Reshaping a nanobody against a DUF2007 protein

A phenylalanine on a glycine-rich loop marked the site on our target, a DUF2007 domain-containing protein from Bacteroidota. The site also took in a strand and neighbouring helices. All structures and binding changes here were computed, not observed.

The target: MTLEPDLTKIFTGRDVLVHILKDELETVGIGAMIRDDFYSGALAGFGGTPNIVDLFVLTEDHSKAEEIVNDFIERNLE

The starting nanobody: QVQLVESGGSLVQPGGSLRLSCAASGRLSDNYNGGWFRQAPGKEREFVAAIDWEGGSTNYADSAKGRFTLSRDNTKNTVYLQMNSLKPDDTAVYYCAAIFKLSFKGGPDFFIYWGQGTQVTVSS

Computed backbone of the complex, before any changes:
């Protein structure tokens, strides 16, 4: 019997932002993984679509990671 | 965290209509641009439609223009996609997207939060 870790997508955005957020999560002991799922088409009205990637965490870390992500978004929200 | 609840996906005949709904709740649910993407089997996720937070601009992919209408009810934090004249090529999982505009290190950027998706199948 083999168990795969359950992963939850916690952030989608430009690769630069994703790497910064990954570093923030890892600083507090939350493992984070980047997955490069290309998204076709431009995000209309939002300045184009450079490298868009997904950031995943273990589902067990979801609540802690979400708080960090939300705080990151809030302090950078236009 | 924003929570996105999608509904309205169904099986319909060609030429039919569906209305997709995406209700947002939770932290940041009242400050986002709403949009829809879709992903057909074996294809990359593609843009369908998006509406600006201020409600002034609506943009559609070429495949959606003239057939799909995006609208927003700010009192319910809900974004709707009215899909008319549906074709088999519209068969896909449709994903609601909450798109946040960011200013990171003085420059513009964005973040996308995704719903779980709702299946739309157009077939006889």
């Amino acid at each position: 019997m083999t168990l795969e870790p359950d992963l939850t997508k916690i952030f989608t955005g430009r690769d630069v932002l994703v790497h910064i957020l990954k570093d923030e999560l890892e600083t507090v002991g939350i493992g984070a993984m980047i997955r490069d799922d290309f998204y076709s088409g431009a995000l209309a009205g939002f300045g184009g679509t450079p490298n868009i990637v997904d950031l995943f965490v273990l589902t067990e870390d979801h609540s802690k990671a979400e708080e960090i992500v939300n705080d990151f978004i809030e302090r950078n929200l236009e | 965290q924003v929570q996105l609840v999608e509904s309205g996906g169904s099986l319909v005949q060609p030429g039919g209509s569906l209305r997709l709904s995406c209700a947002a709740s939770g932290r940041l649910s009242d400050n986002y641009n709403g949009g829809w993407f879709r992903q057909a089997p074996g294809k990359e996720r593609e843009f369908v439609a998006a509406i600006d937070w201020e409600g002034g601009s609506t943009n559609y992919a070429d495949s959606a223009k003239g057939r799909f209408t995006l609208s927003r009810d700010n009192t319910k934090n809900t974004v709707y996609l009215q899909m008319n004249s549906l074709k088999p090529d519209d068969t896909a999982v449709y994903y609601c997207a909450a798109i946040f505009k960011l200013s990171f290190k003085g420059g513009p950027d964005f973040f996308i939060y995704w719903g779980q998706g709702t299946q739309v199948t157009v077939s006889s």

Numbering ran sequentially along each chain, without an antibody scheme. Initially, the binder's CDR3 loop reached from target Phe46 to the last helix, where CDR1 joined it. Each mutant was built on the best design so far, the working design.

The Asn31→Arg/Ser103→Arg mutant's predicted binding paralleled that of the start, which we kept. Binder Arg31 only grazed target Leu77, while position 103 retained its hydrogen bond to target Asn76, a backbone link that needed no particular side chain.

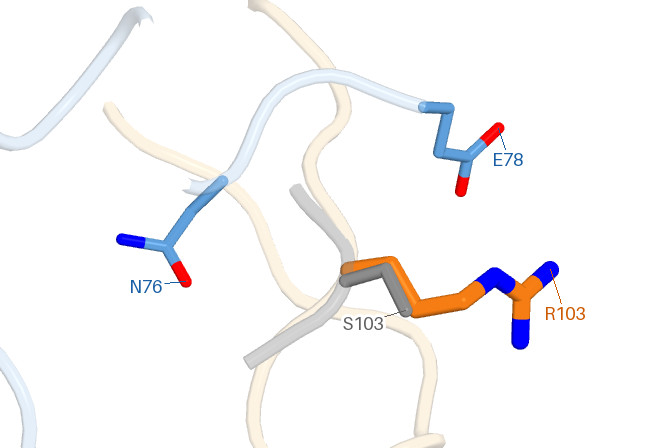
Ser103→Arg beside target Asn76 and Glu78, with the old side chain gray, the new orange and target residues blue. The close-ups each come from a single predicted structure, whose polar contacts are dashed; the description keeps to bonds found in a majority of the models.

Once Asn31→Arg/Phe110→Tyr/Phe111→Leu was made, the modelled interaction was greatly strengthened, and this became the working design. Binder Tyr110 packed against target Phe46 and hydrogen-bonded to its backbone. Binder Leu111 kept target Phe11 and Ile73 and added Leu17 and Leu21, perhaps fitting that hydrophobic patch better than a flat ring. No mutation could be credited alone.

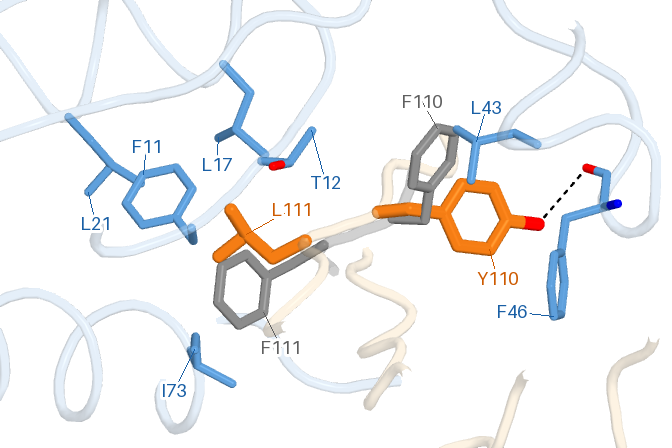
Phe110→Tyr/Phe111→Leu among target Phe11, Leu17, Leu21, Phe46 and Ile73.

Against the working design, Leu102→Ile/Lys105→Asp was predicted to leave binding about unchanged, and was set aside. Binder Ile102 kept leucine's hydrophobic contacts and added target Leu17, while position 105 gave up only a glancing touch on target Ile20.

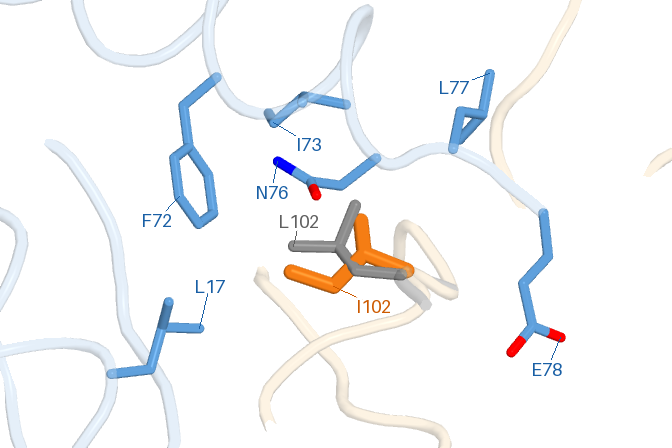
Leu102→Ile beside target Leu17, Phe72, Ile73 and Leu77.

The modelled complex suggested that Tyr32→Val/Pro108→Thr/Asp109→Glu tightened binding, so all three were carried forward. Binder Thr108 gave target Glu78 a hydrogen bond that proline could not donate, and binder Glu109 preserved the salt bridge to target Arg14. Position 32 had no lasting contact before or after.

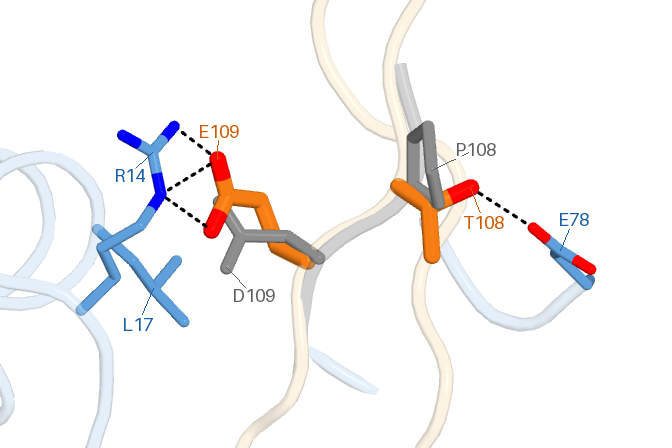
Pro108→Thr/Asp109→Glu with target Arg14, Leu17 and Glu78.

In the calculations, Leu111→Tyr/Ile112→Leu appeared to compromise binding severely, and was dropped. Binder Leu112 kept isoleucine's contacts, but position 111 lost target Leu17 and the nanobody shifted. Tyrosine may have been too bulky for that patch.

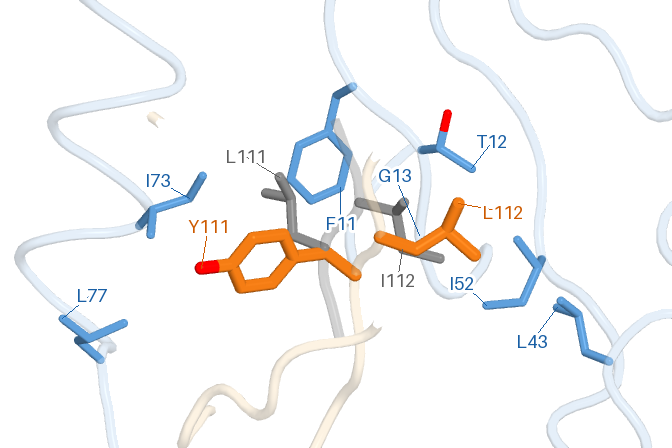
Leu111→Tyr/Ile112→Leu near target Phe11, Thr12, Leu43 and Ile73.

Carrying Arg27→Asn/Asn59→Gly/Ile99→Val, the binder was expected to attach far less firmly, so the working design stood. The mutant could not be placed reliably. Binder Arg27 had formed salt bridges with target Glu67, Asp71 and Glu74, making the lost charge a plausible cause, though shortening binder Ile99 against target Phe46 might also have mattered.

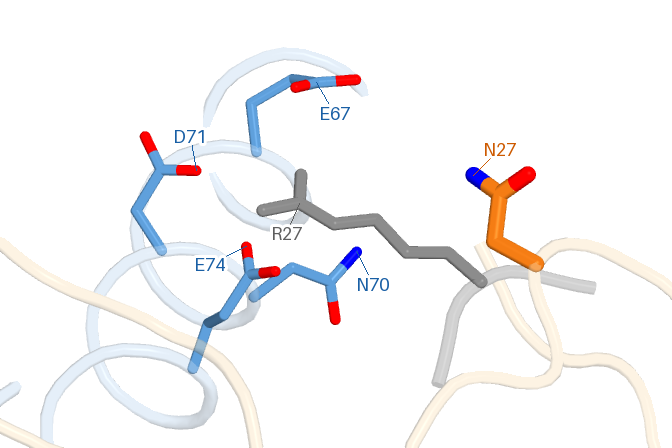
Arg27→Asn, laid onto the earlier pose, near target Glu67, Asp71 and Glu74.

The Arg27→Phe/Phe100→Trp/Tyr110→Glu mutant badly underperformed the working design in predicted binding and was discarded. With no dependable complex, we could only infer why: it removed the same positive charge, and put an acid where tyrosine had covered hydrophobic target Leu43 and Phe46.

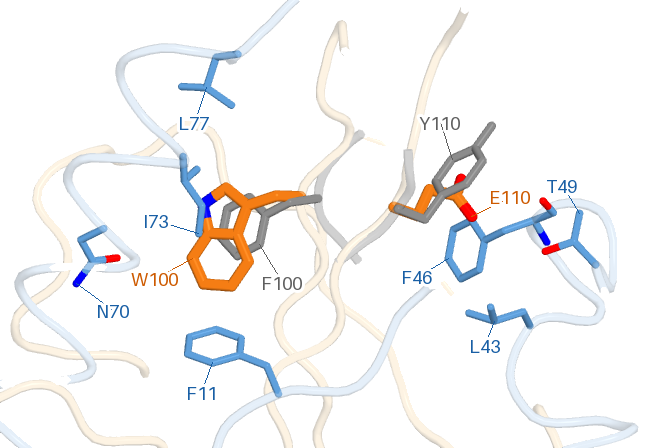
Phe100→Trp/Tyr110→Glu with target Leu43, Phe46, Ile73 and Leu77.

Once Ala50→Tyr/Tyr110→Met/Leu111→Ser was made, the computed interaction was roughly preserved, and the working design stayed. Binder Ser111 kept target Phe11 but lost Leu17 and Ile73. Binder Tyr50 and Met110 both lay against target Phe46, and the methionine gained a backbone hydrogen bond to target Arg14, possibly offsetting that loss.

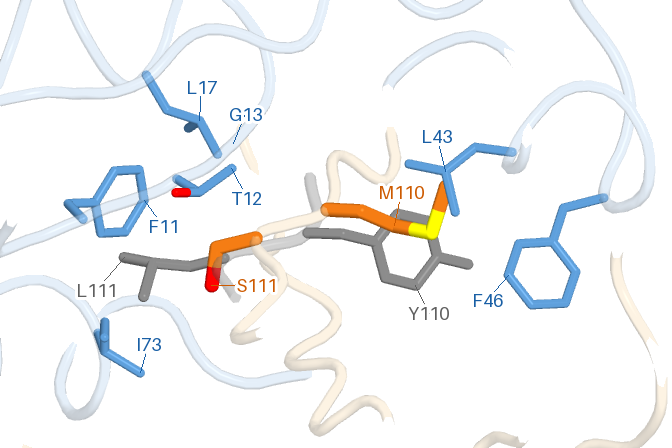
Tyr110→Met/Leu111→Ser among target Phe11, Leu17, Phe46 and Ile73.

Against the working design, Leu28→Val/Glu109→Lys/Tyr113→Phe was predicted to make a far poorer binder, and was rejected. Its placement was uncertain, but lysine replaced the acid paired with target Arg14, probably turning attraction into repulsion. Both other positions had touched target Ile73 and could have contributed.

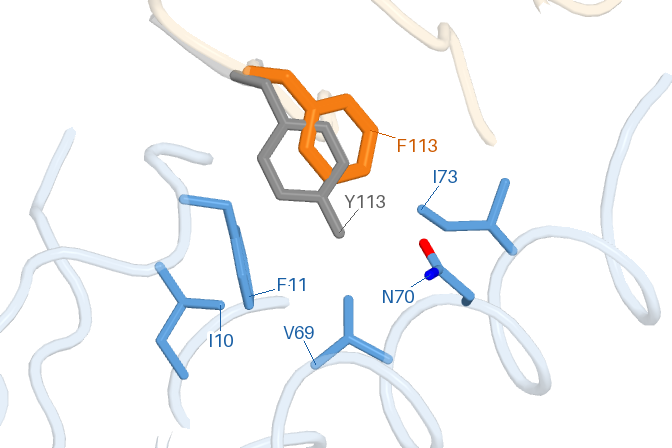
Tyr113→Phe, laid onto the earlier pose, near target Ile10, Phe11 and Ile73.

The modelled complex suggested that Phe104→Asn/Tyr110→Lys loosened binding greatly, and neither was kept. Binder Asn104 lost the ring's packing against target Ile20 and Phe72. Binder Lys110 hydrogen-bonded to the backbone of target Gly45 but left Leu43. Polar groups seemed poor substitutes on these greasy surfaces.

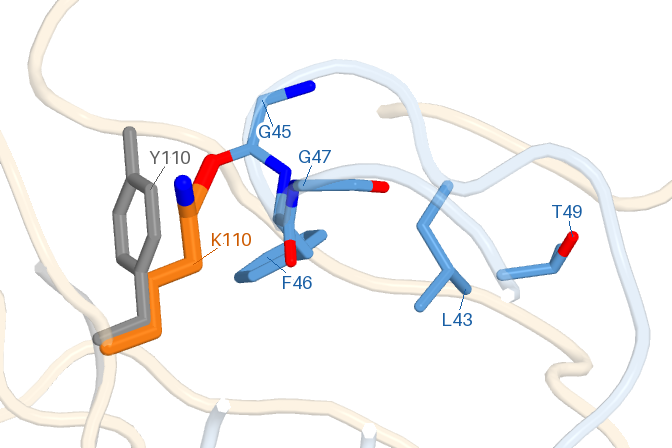
Tyr110→Lys beside target Leu43, Gly45 and Phe46.

In the calculations, Leu28→Ile/Phe100→Tyr appeared neutral, and was not adopted. Both conservative changes kept their partners on the target helix: Ile73 and Glu74 for binder position 28, Ile73 and Leu77 for position 100.

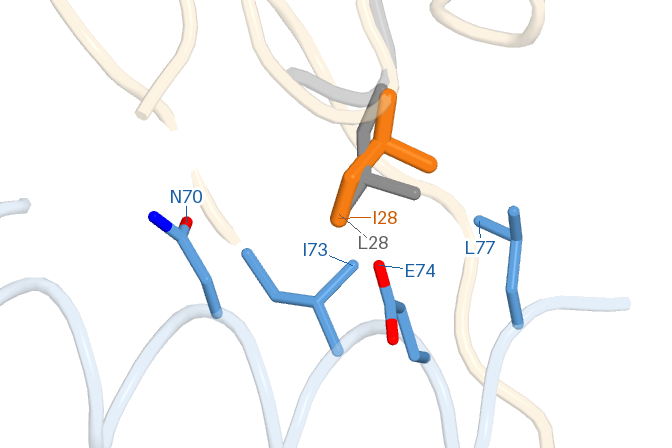
Leu28→Ile beside target Asn70, Ile73, Glu74 and Leu77.

Carrying Leu28→Met/Ser103→Thr/Tyr110→Val, the binder was expected to attach less firmly, and we left it behind. Binder Met28 touched more of the helix and Thr103 hydrogen-bonded to target Glu78. However, binder Val110 lost target Phe46 and only brushed Leu43, suggesting that valine was too short.

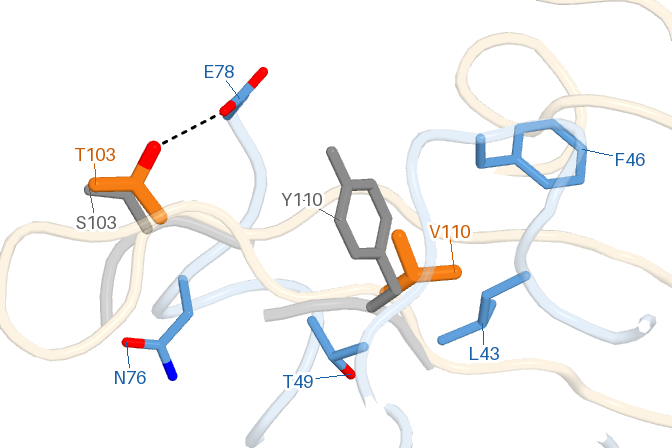
Ser103→Thr/Tyr110→Val with target Leu43, Phe46, Asn76 and Glu78.

The Ile112→Asp/Tyr113→Ile mutant fell far below the working design in predicted binding and was dropped. Binder Asp112 gained a salt bridge to target Arg14 but lost the backbone pairing with target Thr12. Binder Ile113 lost tyrosine's packing on target Ile10, Phe11 and Ile73, and the nanobody moved. A new charge pair apparently could not replace that grip on the strand.

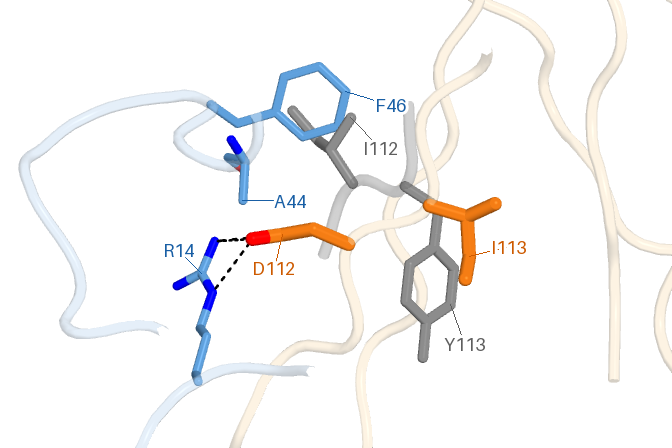
Ile112→Asp/Tyr113→Ile, with the old binder laid onto the new pose, near target Arg14, Ala44 and Phe46.

Once Ser103→Ala/Leu111→Arg was made, the modelled interaction was severely undermined, and the working design remained. No trustworthy arrangement emerged. Since position 103 had tolerated arginine earlier, the likelier cause was a large, charged residue at 111, facing target Phe11, Leu17 and Ile73.

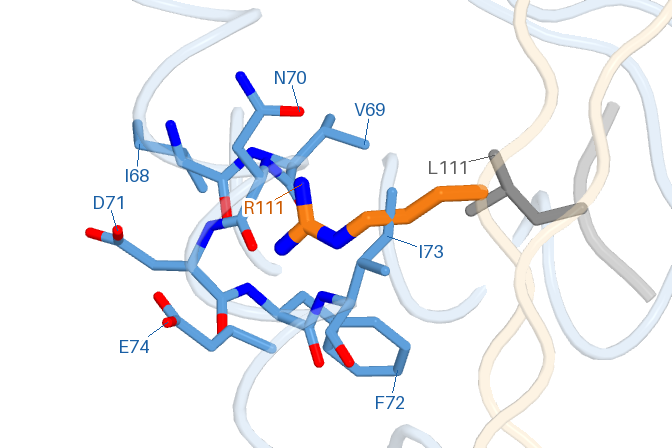
Leu111→Arg, laid onto the earlier pose, near target Val69, Phe72 and Ile73.

Against the working design, Lys101→Tyr/Ser103→Leu was predicted to give a poorer binder, and was set aside. Binder Leu103 kept serine's contacts. Binder Tyr101 met target Phe46 but surrendered lysine's salt bridge and backbone hydrogen bond to target Glu78, probably an unfavorable trade.

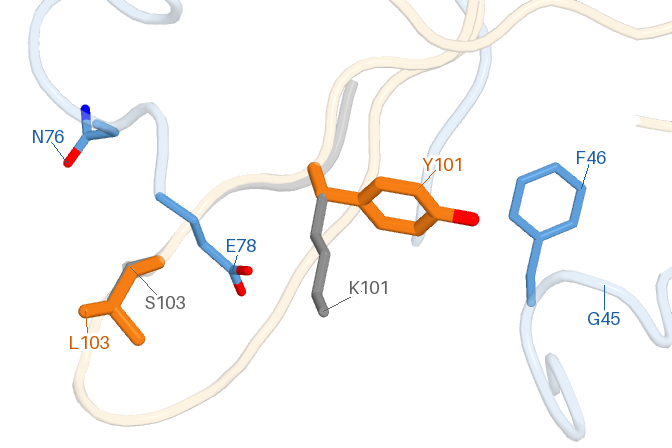
Lys101→Tyr/Ser103→Leu with target Gly45, Phe46, Asn76 and Glu78.

The modelled complex suggested that Phe104→Val/Tyr110→Leu tightened binding, and this became the working design. Binder Leu110 covered target Leu43 and Phe46, so a ring was apparently unnecessary. Binder Val104 kept target Phe72 but lost Ile20, and binder Lys101 lost its salt bridge. The contacts did not readily explain the gain.

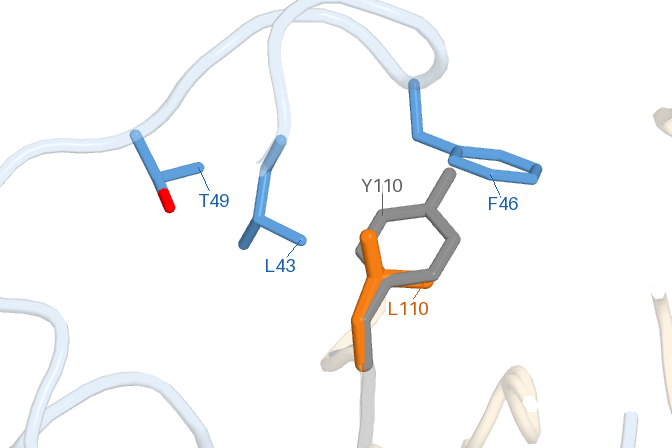
Tyr110→Leu beside target Leu43, Phe46 and Thr49.

In the calculations, Asn59→Phe/Glu109→Ser/Leu111→Ile appeared to compromise binding heavily, and was not kept. Binder Phe59 added target Phe46, and binder Ile111 retained leucine's partners. Binder Ser109 could not form the salt bridge to target Arg14, the most plausible source of the loss.

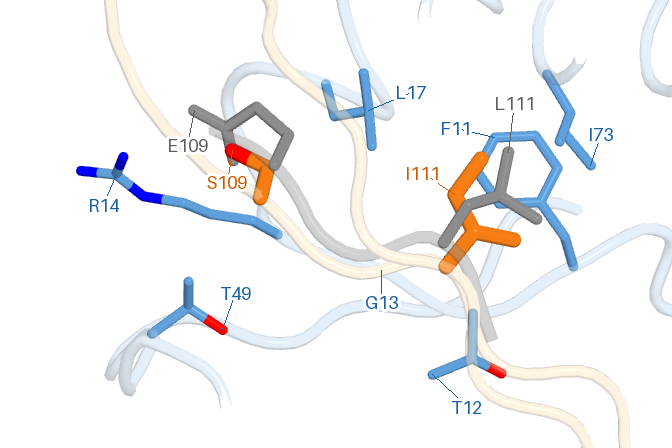
Glu109→Ser/Leu111→Ile among target Phe11, Arg14, Leu17 and Ile73.

The best design overall therefore carried Asn31→Arg/Tyr32→Val/Phe104→Val/Pro108→Thr/Asp109→Glu/Phe110→Leu/Phe111→Leu. It was predicted to bind far better than the start, with a confidently modelled interface.

Its sequence: QVQLVESGGSLVQPGGSLRLSCAASGRLSDRVNGGWFRQAPGKEREFVAAIDWEGGSTNYADSAKGRFTLSRDNTKNTVYLQMNSLKPDDTAVYYCAAIFKLSVKGGTELLIYWGQGTQVTVSS

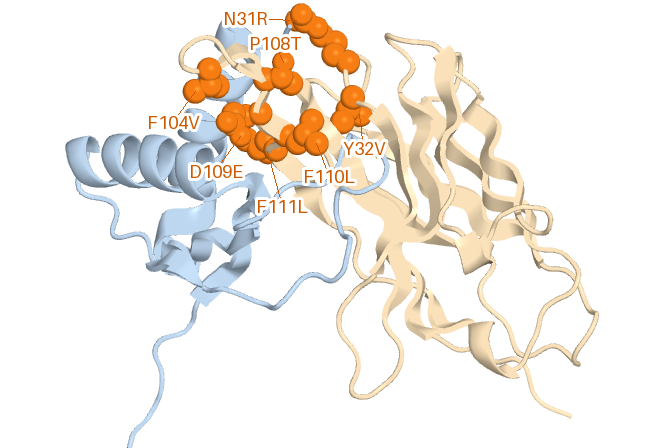
The final complex, target pale blue and binder pale orange, with side chains that differ from the start as orange spheres.

So what did this target want? Every mutant combined changes, so the lessons remained inferences. The predictions favored a hydrophobic CDR3 core: leucine at binder 110, long enough to reach target Leu43 and Phe46, leucine at 111 against target Phe11, Leu17 and Ile73, and nonpolar side chains at 102 and 104 along the helix. They favored keeping binder Ile112 and Tyr113 on the target strand, and the backbone bonds from binder 101 and 103 to the target's tail.

Around that core, they favored an acid at binder 109 for target Arg14, arginine at binder 27 for the acidic helix, and perhaps a hydrogen-bond donor at 108. The changes to avoid, by these predictions, were removing those charges, putting charge at binder 110 through 112, shortening 110 to valine, or crowding 111 with an aromatic ring.